Engineer: The target is a bacterial ferredoxin: MTHVVTDNCIKCKYTDCVEVCPVDCFHEGPNFLAIDPAECIDCTLCVEVCPAHAIFEEDELPPDQGHFLAINADLASRWPVLDHILDAPPDADDWNGIANKLEYLDRGEAEHAAPADAKPHDITMKQS

The starting minibinder is: DLDDKEAIKEFNEILKKFEKLVSKVRKGGGKLSLREIRRIIRKFKRAMRYVKKRVSKKTYMKFKMKLSVFMEELKKVKD

Computed backbone of the complex, before any changes:
Amino acid sequence: MTHVVTDNCIKCKYTDCVEVCPVDCFHEGPNFLAIDPAECIDCTLCVEVCPAHAIFEEDELPPDQGHFLAINADLASRWPVLDHILDAPPDADDWNGIANKLEYLDRGEAEHAAPADAKPHDITMKQS
Amino acid sequence: DLDDKEAIKEFNEILKKFEKLVSKVRKGGGKLSLREIRRIIRKFKRAMRYVKKRVSKKTYMKFKMKLSVFMEELKKVKD
Repeated sequence: MTHVVTDNCIKCKYTDCVEVCPVDCFHEGPNFLAIDPAECIDCTLCVEVCPAHAIFEEDELPPDQGHFLAINADLASRWPVLDHILDAPPDADDWNGIANKLEYLDRGEAEHAAPADAKPHDITMKQS
Repeated sequence: DLDDKEAIKEFNEILKKFEKLVSKVRKGGGKLSLREIRRIIRKFKRAMRYVKKRVSKKTYMKFKMKLSVFMEELKKVKD
């Protein structure tokens, strides 16, 4: 039915997925990307190219990531479309693989960043 | 809310072009590189953006369905 951007994208925002989406269903937040489920045509290419492995088919969504389906739909309804690849934040690789980043998701307009004092080593263990 | 006939014609020409390309590759037993697939994707990004603003919602949904079918065929020749 659709695809879902999940926890590992938070603070990584690599944007490689945007380059392979033929319908431009990705919407840009300050530290996350959200898929508009109404635009997605379920082609799966974004899954293959995401360096963070953060994108899943809806039917393949891990049990602990189910809440991201609604988060994607909500944020995509509020955020502008991103139609081109961007440079990832300088610290994206430090955040890649850190679990349970939901509290750092910046749900505001693109003018807000996640709390600057957060560090990868100060939060949850890296997902295996 | 009215369909732009030139936009529809242009989209259908792009779709037919790449359907023929994929069919030819399949008949030859070949594959398309990731670079070639990305080039095709970029063409459809432009085409879908162009028609979205120039056709009815019903026509746009029809184009999304046609593109979905094409993407399934494209994946069969992906290297």

Analyst: All structures and binding outcomes here come from computer prediction, not measurement.

Engineer: How does the binder fare with Glu72Leu + Lys78Phe?

Analyst: It is superior by the score and becomes the reference. Just past binder helix 3, Lys78 forms a salt bridge with target Glu48, whereas phenylalanine lies against target Leu45, Glu48 and Val49. Binder Lys75 takes over the bridge, and Leu72 makes no steady contact. Covering that largely nonpolar patch probably helps, though neither mutation is tested alone.

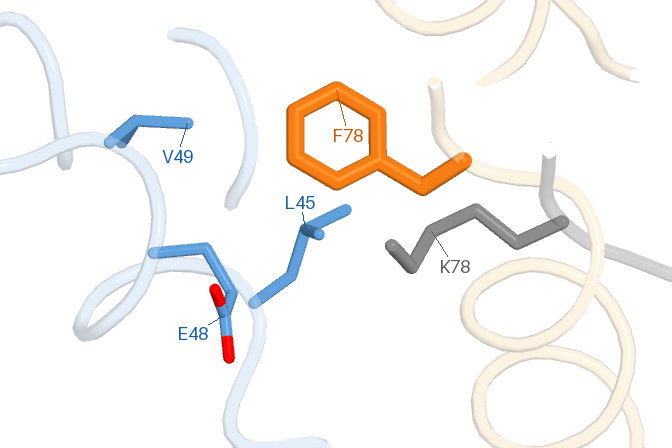
Lys78Phe beside target Leu45, Glu48 and Val49, with the old side chain gray, the new one orange and target residues blue. Each close-up shows one of several predicted models, with close polar atoms joined by dashes; the text counts only contacts that most of the models share.

Engineer: What about Leu67Val, in helix 3?

Analyst: Expect a much weaker binder. Both side chains touch target Pro22 and Ile41, so the contacts alone don't explain it. Valine is shorter and less suited to helices, and may fill the space poorly.

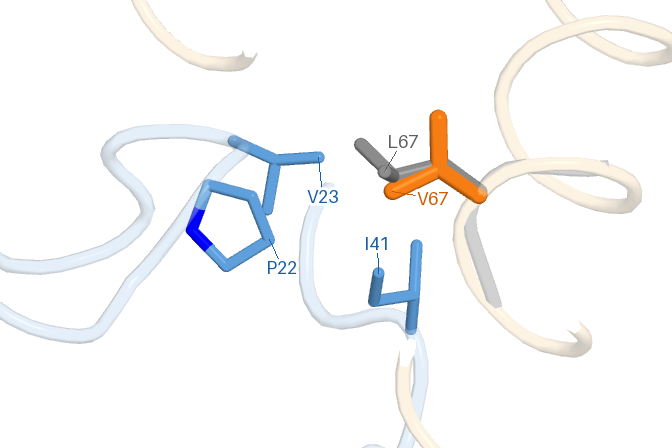
Leu67Val with target Pro22, Val23 and Ile41.

Engineer: And Lys45Arg + Lys75Gln?

Analyst: This candidate is inferior by the score. In binder helix 2, arginine keeps Lys45's hydrogen bonds to the backbone of target Val18, Cys21 and Asp83, but loses the salt bridge to Asp24. Gln75 has only a hydrogen bond to target Glu48, and binder Lys64 loses its bridge to target Glu39. Poorer charge pairing is a plausible cause.

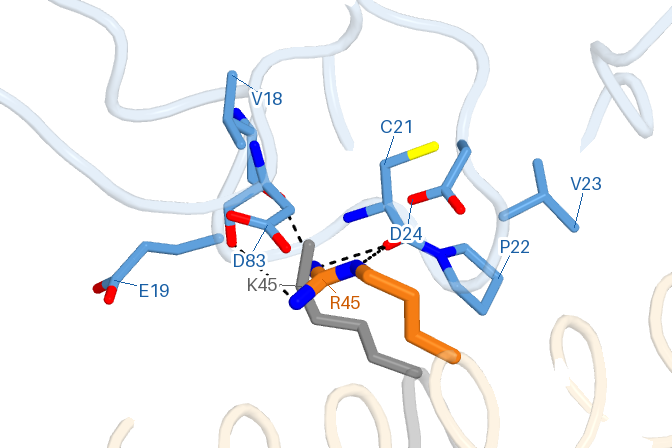
Lys45Arg with target residues including Val18, Cys21, Asp24 and Asp83.

Engineer: What does Ser68Arg do?

Analyst: It gives a stronger predicted binder, which becomes the reference. Serine, in helix 3, hydrogen-bonds to the backbone of target Ile41. Arginine keeps that bond and reaches the backbone of Asp42, while binder Leu72 now rests against target Cys43. A long, positive side chain seems to suit this acidic loop.

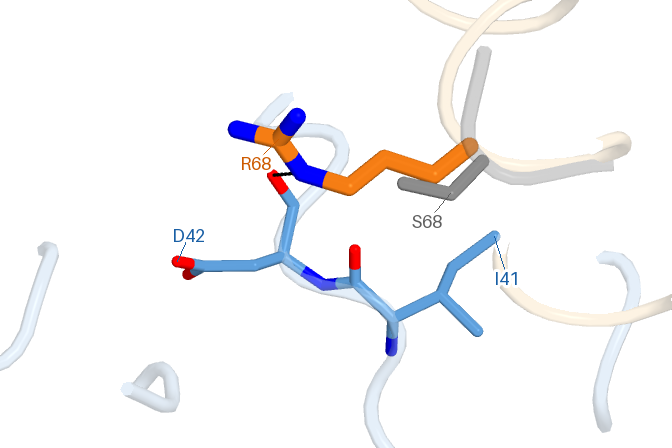
Ser68Arg beside target Ile41 and Asp42.

Engineer: How about Phe44Asn + Lys64Glu + Lys75His + Phe78Tyr?

Analyst: By the score, that is far inferior. Glu64 gives up lysine's hydrogen bond to the backbone of target Ala38 and its salt bridge to Glu39, putting like charges near each other. His75 lacks the bridge to target Glu48, Tyr78 loses target Val49, and Asn44 replaces a mostly noncontacting phenylalanine that may support the fold. The charge reversal is suspect, but isn't isolated.

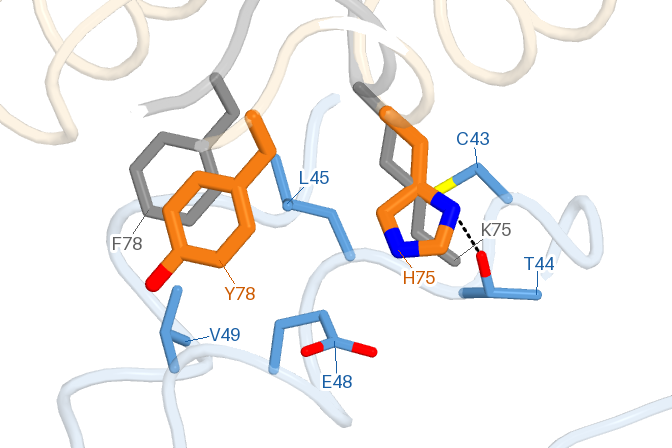
Lys75His and Phe78Tyr near target Thr44, Leu45, Glu48 and Val49.

Engineer: What comes of Leu2Pro + Val25Ala + Arg38Leu + Ile41Val?

Analyst: Predicted binding is about the same, so the reference stays. Binder positions 2 and 25 have no steady target contact. In helix 2, Leu38 still touches target Glu19 but cannot form arginine's salt bridge, and Val41 meets target Val20 and Pro22 as isoleucine does. The changes may be individually minor or may offset each other.

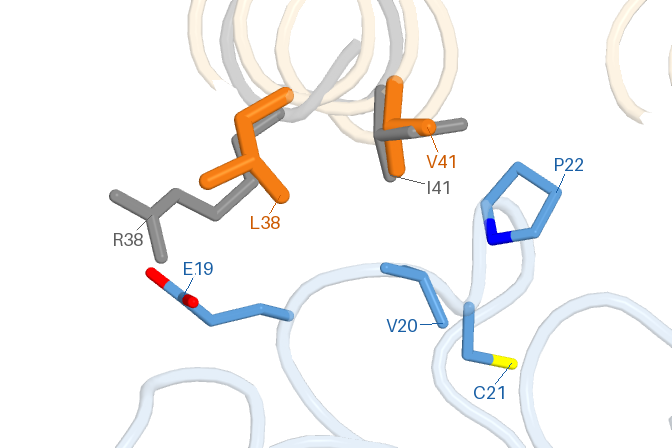
Ile41Val and Arg38Leu with target Glu19, Val20, Cys21 and Pro22.

Engineer: And Arg49Lys + Lys52Arg + Lys75Thr + Phe78Asn?

Analyst: A weaker binder is expected. In binder helix 2, Lys49 preserves the salt bridges to target Asp24 and Asp83, but Arg52 loses the one to Glu39. Thr75 no longer reaches target Glu48, and the small, polar Asn78 leaves target Leu45 and Val49. Any of these losses could contribute.

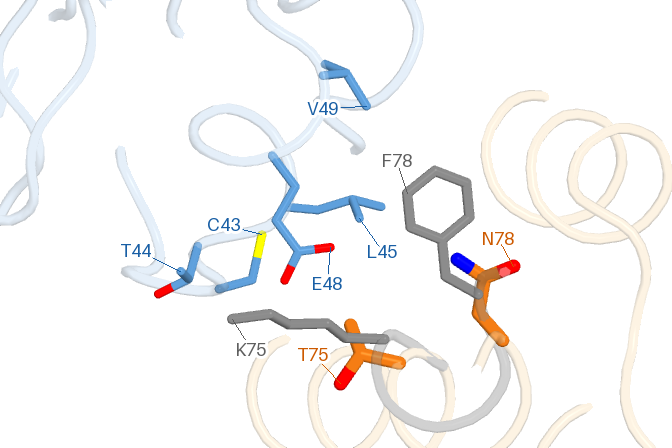
Lys75Thr and Phe78Asn near target Thr44, Leu45, Glu48 and Val49.

Engineer: What happens with Ile41His + Arg68Trp + Met71Tyr + Leu72Gln?

Analyst: The candidate is far inferior by the score, and its placement on the target is uncertain. In the reference, binder Ile41 and Met71 both touch target Pro22, Met71 and Leu72 meet target Cys43, and Arg68 bonds to the target backbone. Bulky rings and polar groups may disrupt that close fit.

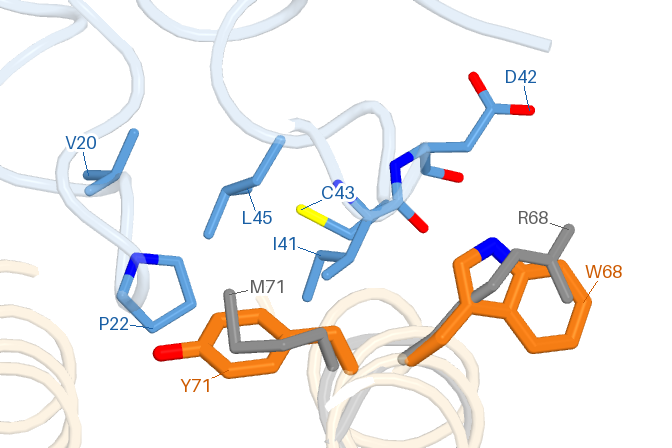
Met71Tyr and Arg68Trp laid onto the earlier design's pose, near target Pro22, Ile41, Asp42 and Cys43.

Engineer: What about Leu67Val, now that the binder has Arg68?

Analyst: Again it is expected to bind more weakly. Valine still touches target Pro22 and Ile41, which suggests that how well the side chain fits matters beyond which residues it touches.

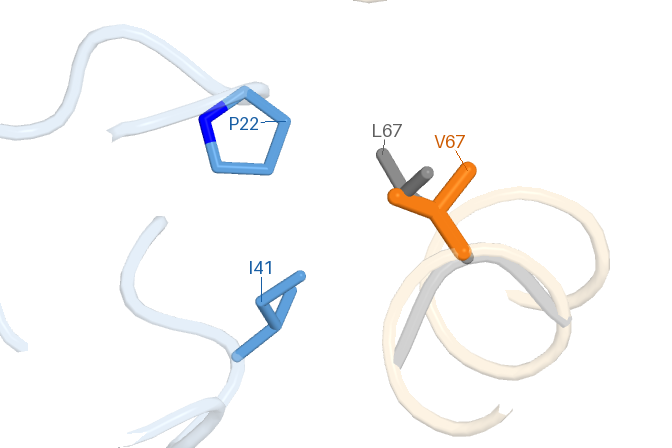
Leu67Val beside target Pro22 and Ile41, with the old binder laid onto the new pose.

Engineer: How does Lys45Phe + Lys64Tyr + Leu67Thr + Arg68Tyr compare?

Analyst: Predicted binding is much weaker, with no reliable docking arrangement. Aromatic rings replace positive side chains that bond to the target backbone, and the charges paired with target Asp24 and Glu39 disappear. Thr67 also brings a hydroxyl to a nonpolar site. Their separate effects are unknown.

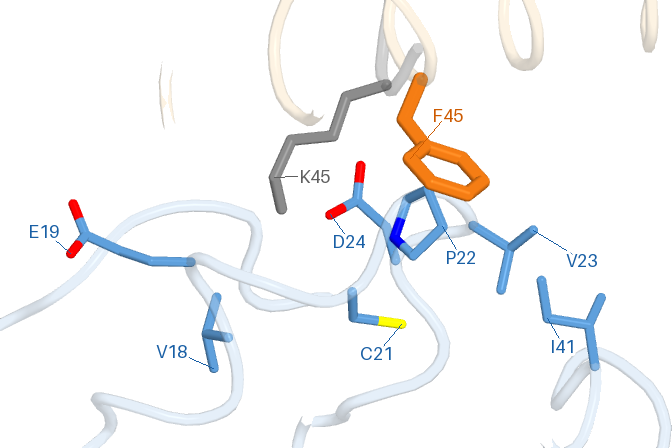
Lys45Phe laid onto the earlier design's pose, near target Val18, Cys21, Pro22 and Asp24.

Engineer: And Ile41Leu in the binder?

Analyst: The score makes it far inferior. Leucine keeps target Val20 but loses Pro22. Binder Lys45 also loses its bridge to target Asp24, and binder Leu72 leaves target Cys43. Isoleucine and valine both branch next to the backbone, while leucine branches farther out, so its shape may unsettle the wider interface.

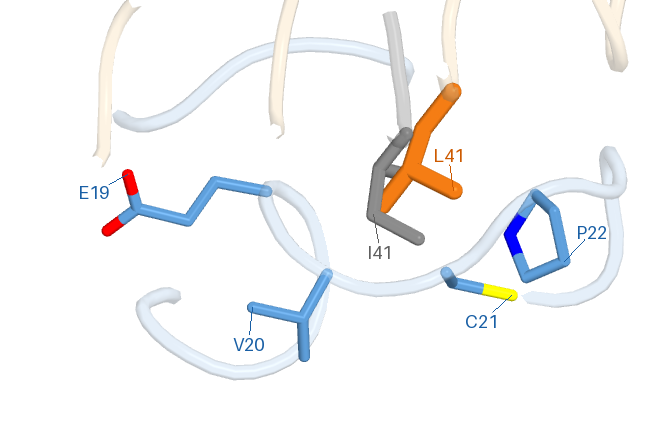
Binder Ile41Leu with target Glu19, Val20, Cys21 and Pro22.

Engineer: What does Leu67Trp give?

Analyst: A much weaker binder is expected, and the complex cannot be modelled confidently. Tryptophan is probably too large for leucine's place against target Pro22 and Ile41. With valine also faring worse, this site appears sensitive to size in both directions.

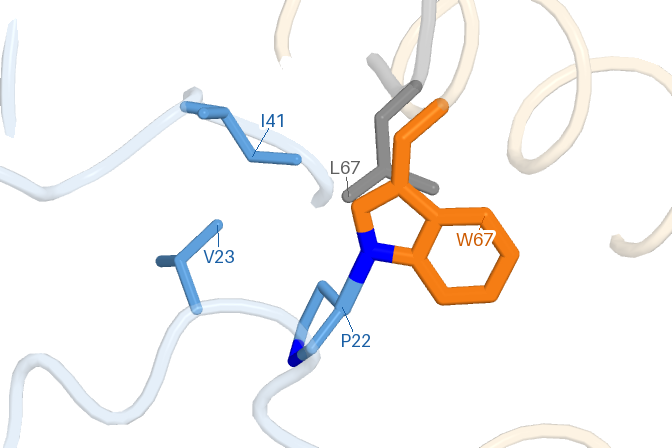
Leu67Trp with target Pro22, Val23 and Ile41.

Engineer: How about Lys45Ser + Met48Ile + Leu67Trp + Lys75Gln?

Analyst: That is far inferior by the score, with no dependable binding position. Ser45 lacks lysine's reach and charge, Gln75 cannot form a salt bridge with target Glu48, and binder Met48 only grazes the target to begin with. Leu67Trp alone causes a large drop, so this says little about the others.

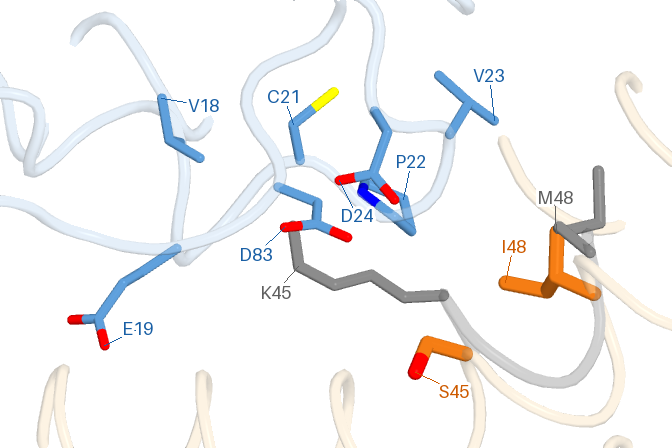
Lys45Ser and Met48Ile laid onto the earlier design's pose, near target Cys21, Pro22, Val23 and Asp24.

Engineer: And Lys45Leu by itself?

Analyst: It should be a much weaker binder by prediction, and its pose is uncertain. Lysine lays its chain along target Glu19 and Pro22, while its charged tip bonds to the backbone of Val18 and Cys21 and pairs with Asp24. Leucine offers only nonpolar contact, so the tip appears crucial.

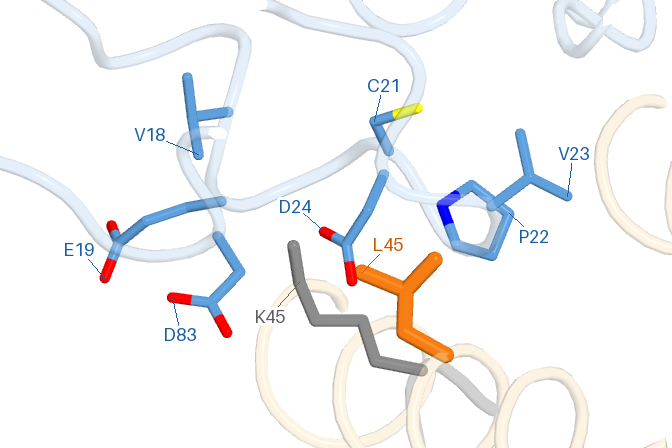
Lys45Leu laid onto the earlier design's pose, near target Val18, Glu19, Cys21, Pro22 and Asp24.

Engineer: What about Arg38Lys + Ile41Val + Phe63Leu + Val77Ile?

Analyst: This candidate is superior by the score and becomes the reference. Binder Lys38 keeps the salt bridge to target Glu19, and Val41 keeps target Val20 and Pro22. Positions 63 and 77, in helix 3, have no steady target contact before or after. The contacts don't account for the gain, and no single mutation can be credited.

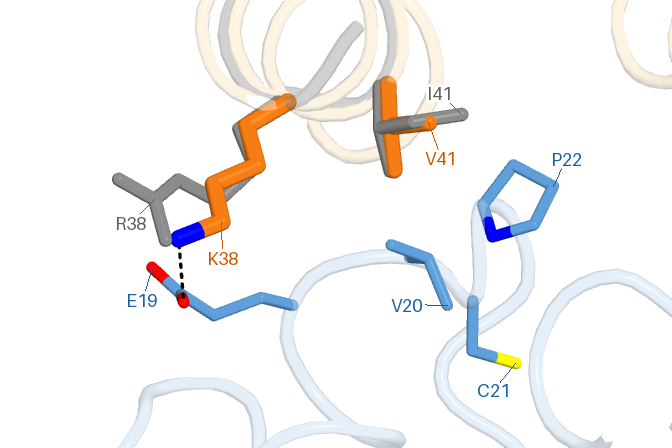
Ile41Val and Arg38Lys with target Glu19, Val20, Cys21 and Pro22.

Engineer: What does Ser23Lys + Asp79Gln do?

Analyst: The score is essentially unchanged, and the reference stands. Neither binder position, in helix 1 and at the C-terminus, steadily touches the target. Making the binder more positive there seems to offer little, even against an acidic target.

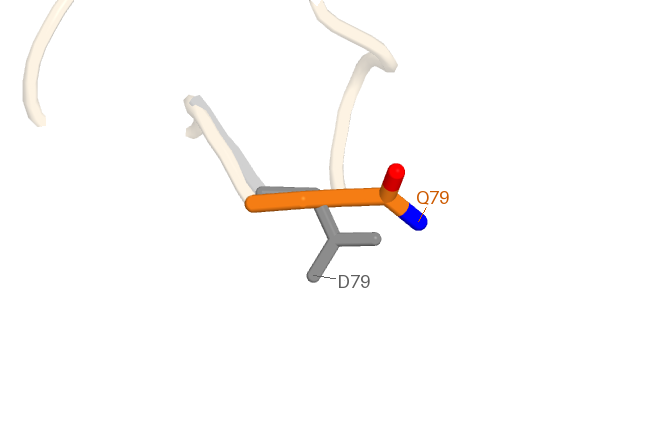
Asp79Gln, with no target residue close enough to be drawn.

Engineer: And Lys75Leu?

Analyst: It is expected to bind about equally well and is not carried forward. Lysine's hydrogen bond to target Thr44 and salt bridge to Glu48 give way to packing against Leu45. Nonpolar contact may compensate here, unlike at binder position 45.

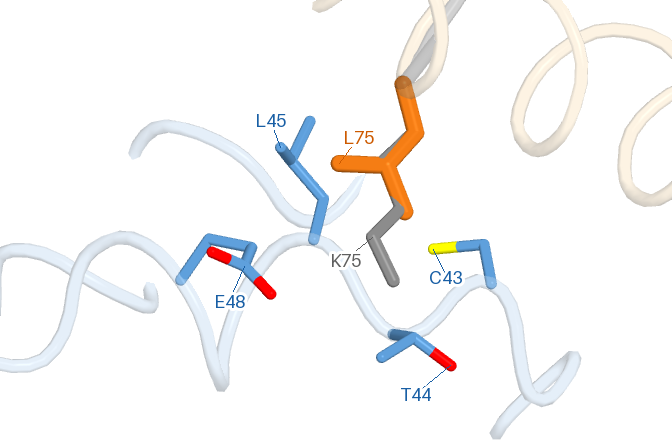
Lys75Leu near target Thr44, Leu45 and Glu48, with the old binder laid onto the new pose.

Engineer: Which design is best overall?

Analyst: The one carrying Arg38Lys + Ile41Val + Phe63Leu + Ser68Arg + Glu72Leu + Val77Ile + Lys78Phe. It is expected to be a much stronger binder than the start, and its interface is confidently modelled. Its sequence is: DLDDKEAIKEFNEILKKFEKLVSKVRKGGGKLSLREIKRIVRKFKRAMRYVKKRVSKKTYMKLKMKLRVFMLELKKIFD

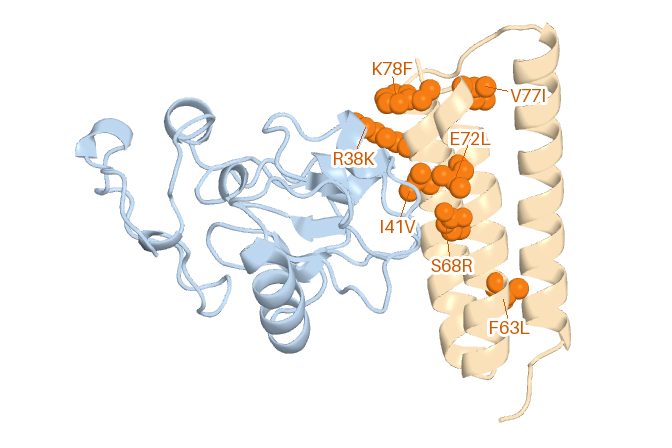
The final complex, with the target pale blue, the binder pale orange and side chains that differ from the start as orange spheres.

Engineer: So what does this target want from a binder?

Analyst: The predictions favor a closely fitted nonpolar center around target Pro22, supplied by binder helices 2 and 3: valine or isoleucine at 41, leucine at 67 and methionine at 71. Binder Leu72 and Phe78, introduced together, extend that cover to target Cys43, Leu45 and Val49.

Around it, they favor positive side chains that reach carboxylates or backbone oxygens. The clearest cases are binder Lys45, at target Val18, Cys21 and Asp24, and binder Arg68, at the backbone of target Ile41. Binder Lys38 pairs with target Glu19, Arg49 with Asp24 and Asp83, and Lys52 and Lys64 with Glu39, though none is tested alone. Binder position 75 accepts lysine or leucine.

They argue against leucine at binder positions 41 or 45, and against shrinking or enlarging Leu67. On the less direct evidence of combined mutations, they also disfavor crowding the center with aromatic rings or placing a negative charge at binder position 64.